The starting design is an 83-residue helical minibinder that rests two of its helices against the strands and loops of a cold-shock protein.

Target sequence: MASTKGTIKRLVTAKGFGFIAAEDGSEYFFHQSACTSTPFDELREGQAVTFDKGQGPKGPRGENVRPA

Starting binder: SNRSARDLMDEFNRVLDEFVDAVPAGEPTVRRLRRIARALARIVRALRRKHRRGEVSDRELRYAAVTAEYVRRYYLRFRRLAQ

Here is the predicted structure of the unmutated complex.
């Protein structure tokens, strides 16, 4: 399954989470624990990222969030 | 009663803690996310009134309003997928 491209639209740094808008306009929550290869603290709003779409009862979320 | 801008921002951040507890740590429900989104929206309306009086900075209002909007969008998408 191909990774999804998106842009970080909101970072709530003190709470350790943010939101990504994918190219199709859909929006994903991500927690700092999803930043396995790049520290969360190095991400910036407006930054292009690649991520894997999460599924199931926990709702739409991003996993393995890293710079594009 | 008329709450201070600081009290409103503190409440906003406490409601964000509820969101973090609901989504990454647990299984959110439509009802729980609706309650959270509504609480953030009410606080943002109060912050806009304070902002018109010069009691809240542009930066504080933008932080709260934009964050609340993304939580609201997340709730609406979650609700749609749960149908």
């Amino acid at each position: 399954m191909a990774s999804t491209k998106g842009t970080i639209k909101r970072l709530v740094t003190a709470k350790g989470f943010g939101f990504i808008a994918a190219e199709d306009g859909s929006e994903y929550f991500f927690h700092q624990s999803a930043c396995t290869s790049t520290p969360f603290d190095e991400l910036r709003e407006g930054q292009a990222v690649t991520f894997d779409k999460g599924q199931g009862p926990k709702g739409p979320r991003g996993e393995n969030v890293r710079p594009a | 009663s008329n709450r201070s801008a600081r009290d409103l921002m503190d409440e906003f951040n406490r409601v964000l803690d509820e969101f973090v507890d609901a989504v990454p740590a647990g299984e959110p429900t439509v009802r729980r996310l609706r309650r959270i989104a509504r609480a953030l929206a009410r606080i943002v309306r109060a912050l806009r009134r304070k902002h018109r009086r010069g009691e809240v900075s542009d930066r504080e209002l933008r932080y709260a309003a934009v964050t609340a909007e993304y939580v609201r969008r997340y709730y609406l998408r979650f609700r749609r997928l749960a149908q």

The binder's first helix covers the target's aromatic patch of F17, F19, F29 and H31. Its third helix runs from target R10, past E27, to the loop bearing K58, G59 and P60. All structures and binding effects described here are computed predictions, not measurements.

## R73N, Y74E and R77V

Is the R73N, Y74E, R77V mutant predicted to strengthen or weaken binding? To weaken it greatly.

In the starting design, our first reference, binder R73 forms a salt bridge with target E27, while Y74 lies against target F19, F29 and P60, and R77 against P60. The mutant cannot be placed reliably. A carboxylate on that nonpolar surface is a plausible cost, as is losing the bridge.

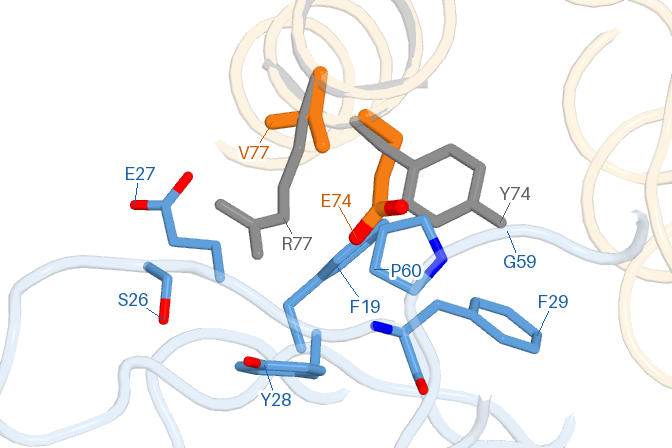
Y74E and R77V laid onto the reference pose near target F19, F29 and P60, with old side chains gray, new ones orange and target residues blue. In every panel, a dashed line is a polar contact in that particular model; the text goes by what most predictions agree on, which may be fewer bonds.

## R73E and F78S

Consider R73E with F78S. Do they raise, lower or preserve predicted binding? They lower it sharply.

No dependable binding position emerges. R73E would confront target E27 with a like charge, and F78S removes the ring covering target G59. Either could be responsible.

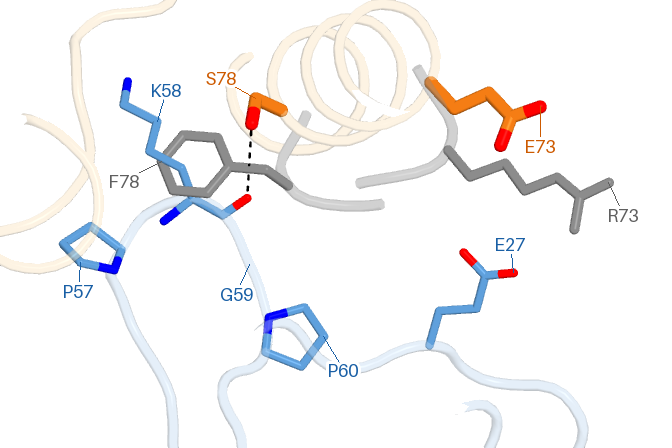
F78S and R73E with target E27 and the P57 to P60 loop.

## Y63F, R73A and F78M

Is modelled binding lower or higher after Y63F, R73A and F78M? Much lower.

The original side chains meet target V12, E27 and G59, respectively, but the mutant's placement is uncertain. Every mutant so far loses binder R73, which suggests that its salt bridge matters, though none isolates it.

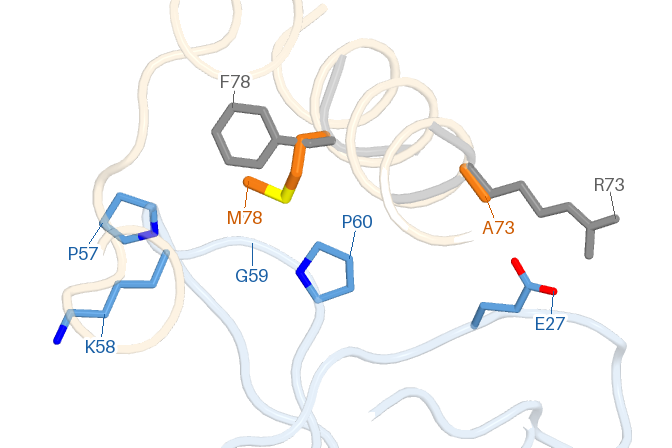
F78M and R73A laid onto the reference pose near target E27 and G59.

## Y63D, Y70F and Y74F

What would you expect Y63D, Y70F and Y74F to do to binding? They are predicted to strengthen it, and this mutant becomes the reference.

Binder F70 keeps the tyrosine's contacts with target K9, R10, F19 and E27. F74 stays on target F29 and P60 but gives up target F19 and a hydrogen bond to the K58 backbone. D63 leaves target V12 and only grazes R10, which gains a hydrogen bond from binder T67. Shedding partly buried hydroxyls may help, as may an acid near R10.

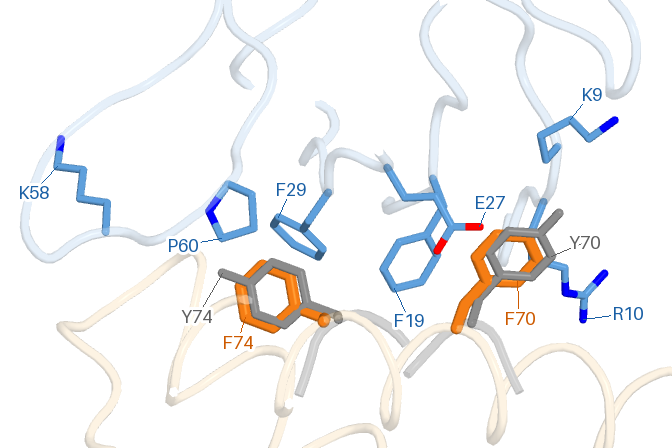
Y74F and Y70F among target K9, R10, F19, E27, F29 and P60.

## D17G, D63E and F70Y

Are D17G, D63E and F70Y predicted to strengthen or weaken binding? To weaken it considerably.

In the first helix, G17 forfeits a salt bridge to target K15. In the third, E63 leans on target R10, while Y70 loses that contact. The restored hydroxyl may suit this site poorly, but the three effects cannot be separated.

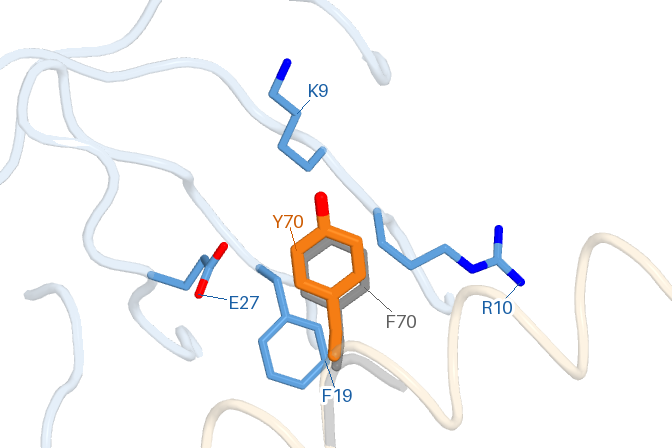
F70Y beside target K9, R10, F19 and E27.

## F74Y and R77L

Take F74Y with R77L. Do they raise, lower or preserve computed binding? They lower it greatly.

Binder Y74 keeps target F29 and P60 and adds a hydrogen bond to the P60 backbone. L77 still touches P60 but cannot make the arginine's hydrogen bond to the target's E27 backbone. The new bond apparently fails to repay that loss, the burial of a hydroxyl, or both.

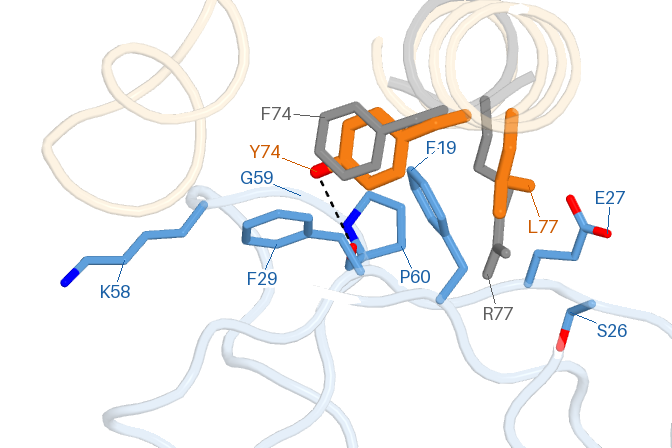
F74Y and R77L near target E27, F29 and P60.

## F19V and D63W

Is predicted binding lower or higher after binder F19V and D63W? Neither; it is essentially the same, and the reference stays.

Binder F19 spans target F17, F19 and F29, whereas valine reaches only F17. W63 merely brushes target R10 and V12, and binder T67 loses its bond to R10. The contacts do not explain why these losses are tolerated.

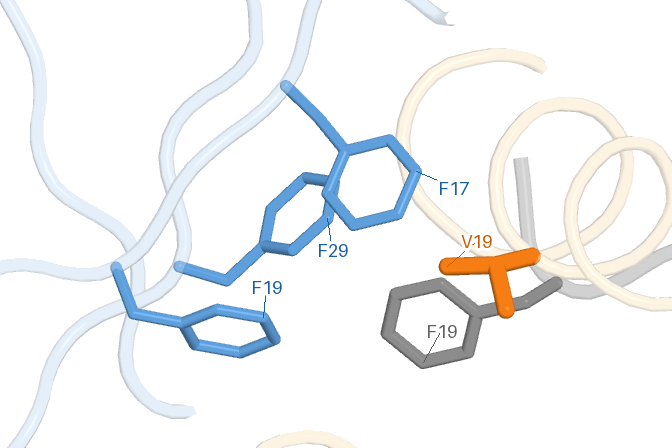
Binder F19V facing target F17, F19 and F29.

## L16D and P28Q

What should L16D and P28Q do to binding, if anything? The prediction is a large weakening.

Binder L16 sits at the fringe of target V12, K15 and F17, and loop residue P28 just reaches target P57 and K58. The mutant has no trustworthy pose. Aspartate would be costly to strip of water beside V12 and F17, although glutamine may also contribute.

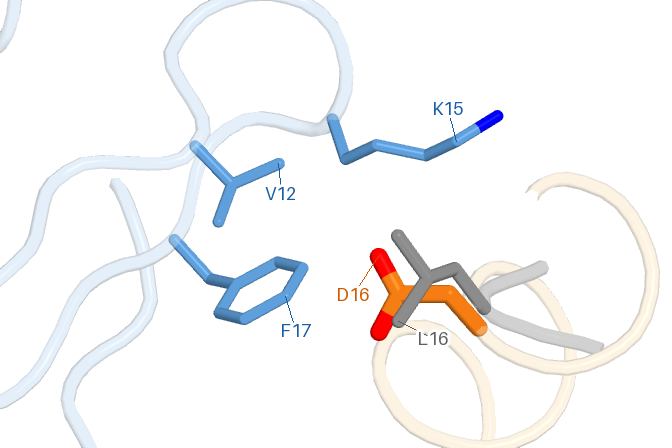
L16D laid onto the reference pose near target V12, K15 and F17.

## P28W, F70E and R77Y

Is the P28W, F70E, R77Y mutant predicted to bind more strongly or more weakly? More weakly.

Binder E70 retains target K9 and F19 but brings a negative charge close to E27, a likely penalty. W28 reaches target F29 and Y77 rests on S26 and P60, while binder P24 loses target F29 and H31. The new rings seem not to compensate.

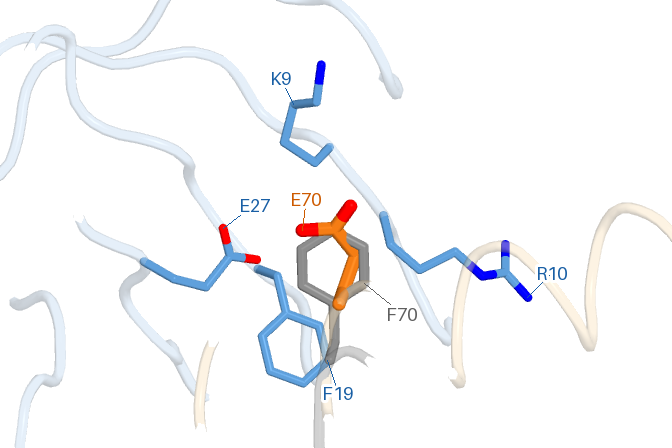
F70E among target K9, R10, F19 and E27.

## D17G and P24V

Consider D17G with P24V. Do they raise, lower or preserve predicted binding? They raise it, and both pass into the reference.

Binder V24 keeps the proline's contacts with target F29 and H31 and adds a backbone hydrogen bond to K58. G17 gives up the salt bridge to target K15, but binder N13 gains a backbone hydrogen bond there. Replacing proline may let the end of the helix settle better. The salt bridge appears dispensable here.

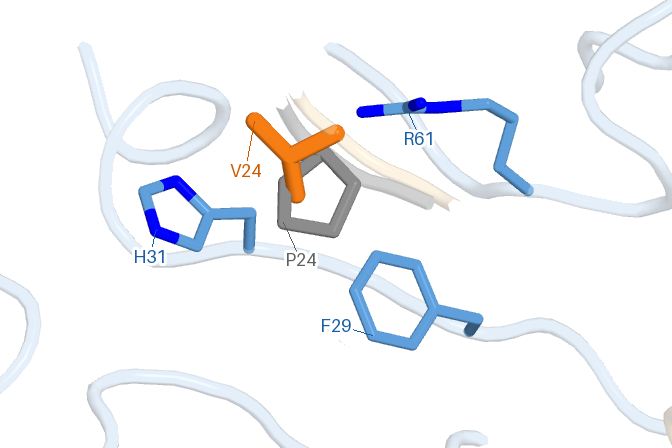
P24V beside target F29, H31 and R61.

## F12Y and P28L

Is computed binding lower or higher after F12Y and P28L? Higher, making this the new reference.

Binder position 12 has no lasting target contact with either ring, and L28 touches target K58 as proline does. Elsewhere, binder D63 gains a salt bridge to target R10, while V24 loses its bond to K58. A subtle repositioning may be responsible, since the local contacts offer no explanation.

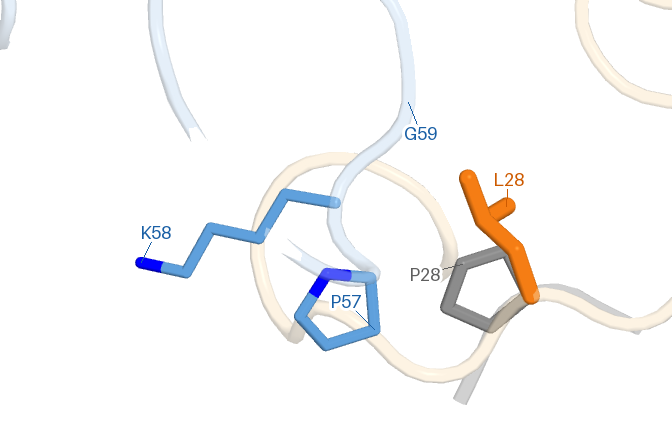
P28L beside target P57, K58 and G59.

## L16F and L28W

What would you expect from L16F and L28W? Predicted binding falls steeply.

The two binder leucines lie against target F17 and K58, respectively. With aromatics in their place, no convincing complex forms, perhaps because one or both rings crowd the interface.

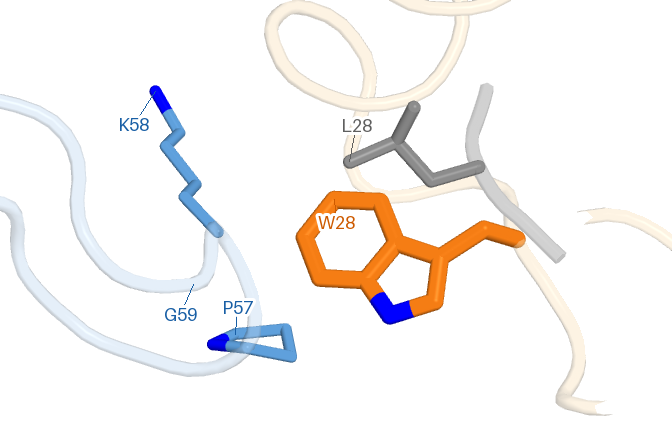
L28W with target P57, K58 and G59.

## V23M and D63K

Are V23M and D63K predicted to strengthen or weaken binding? To weaken it.

Binder M23 preserves the valine's contact with target F29 and its backbone hydrogen bond to R61. K63 replaces the salt bridge to target R10 with a like charge, and binder F70 also loses R10. Repulsion is the likelier cause, though methionine's bulk cannot be excluded.

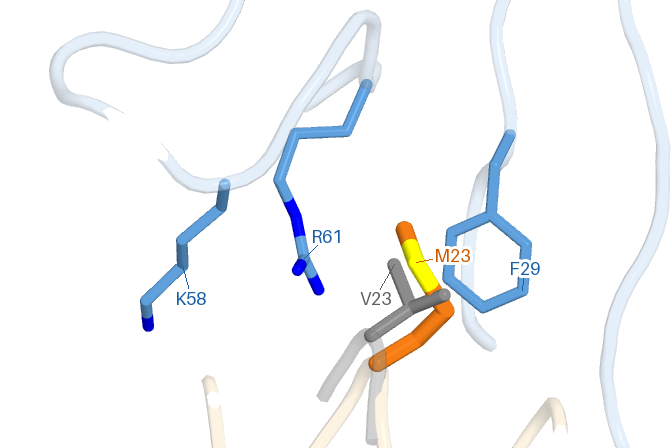
V23M near target F29, K58 and R61.

## G17N and F74L

Take G17N with F74L. Do they raise, lower or preserve modelled binding? They lower it sharply.

Binder N17 gains a hydrogen bond to target K15. In the reference, F74 covers target F19, F29, G59 and P60, but leucine holds only F29 and P60. Binder F19 also loses target F19. This surface seems to need a broad ring.

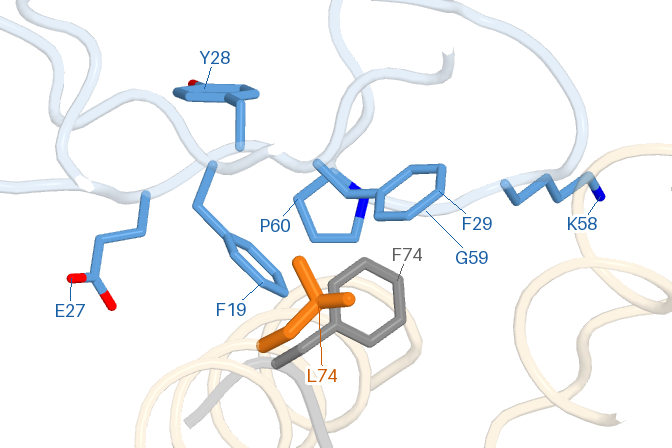
F74L among target F19, F29, G59 and P60.

## L16H, V23A and F78W

Is predicted binding lower or higher after L16H, V23A and F78W? Far lower.

The reference residues touch target F17, F29 and G59, respectively, and the mutant's position is unresolved. Added polarity at 16, reduced packing at 23 or extra bulk at 78 could each contribute.

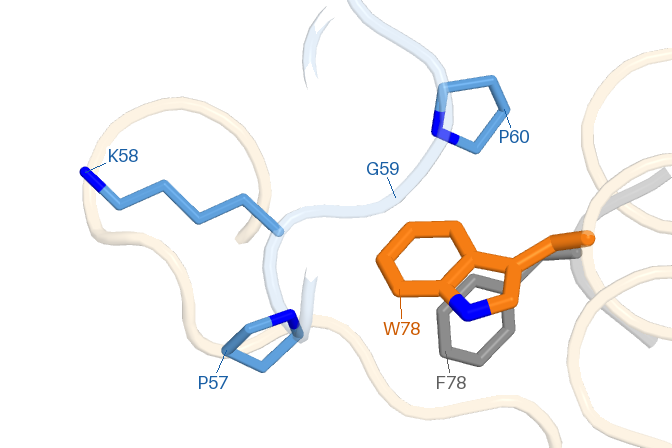
F78W with the target's P57 to P60 loop.

## L16M and R73E

What might L16M and R73E do to binding? They are expected to weaken it greatly.

Binder M16 still rests on target F17. E73, however, loses the arginine's salt bridge and packing with target E27 and finds no stable partner. Charge reversal is the likelier cause, consistent with every other mutant lacking R73.

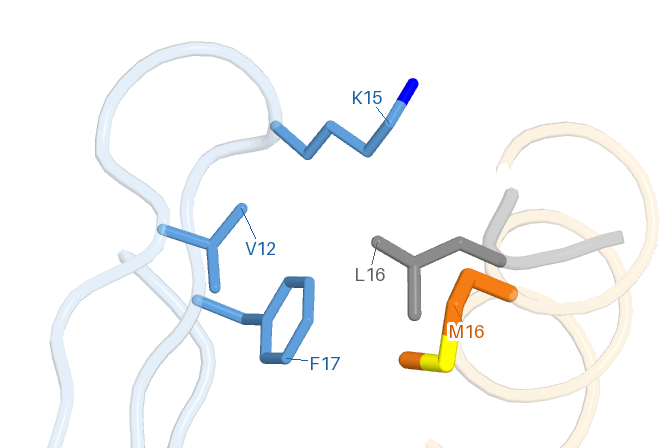
L16M beside target V12, K15 and F17.

## What the predictions favor

The best design overall is: SNRSARDLMDEYNRVLGEFVDAVVAGELTVRRLRRIARALARIVRALRRKHRRGEVSDRELRDAAVTAEFVRRFYLRFRRLAQ

It carries F12Y, D17G, P24V, P28L, Y63D, Y70F and Y74F, and is predicted to bind far better than the start, with a confidently modelled interface.

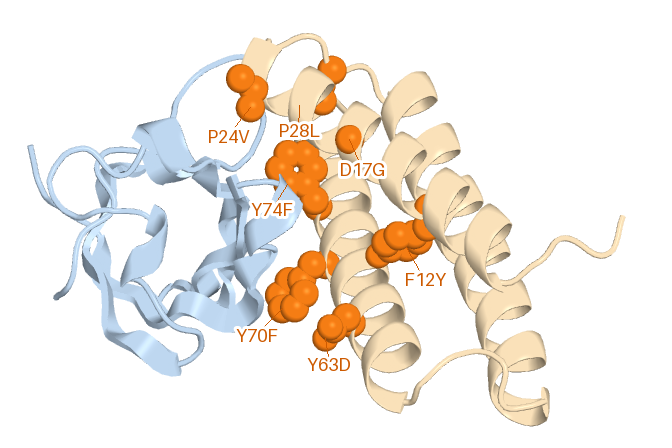
The final complex, with the target pale blue, the binder pale orange and side chains that differ from the start as orange spheres.

What does this target want? Every mutant combines substitutions, so preferences at single positions remain inferences. The predictions favor nonpolar binder residues at 16, 19, 20, 23 and 24 over the target's aromatic patch, with leucine at 28 beside target K58. On the third helix, they favor phenylalanine at 70 and 74, and keeping F78 against target G59.

Around this core they favor complementary polar partners: binder D63 and T67 for target R10, R73 for target E27, and R77 for that residue's backbone. Binder positions 17 and 19 appear to tolerate smaller side chains. The predictions disfavor replacing R73, a positive charge at 63, acids at 70 or 74, a smaller side chain at 74, and polar or aromatic residues at 16.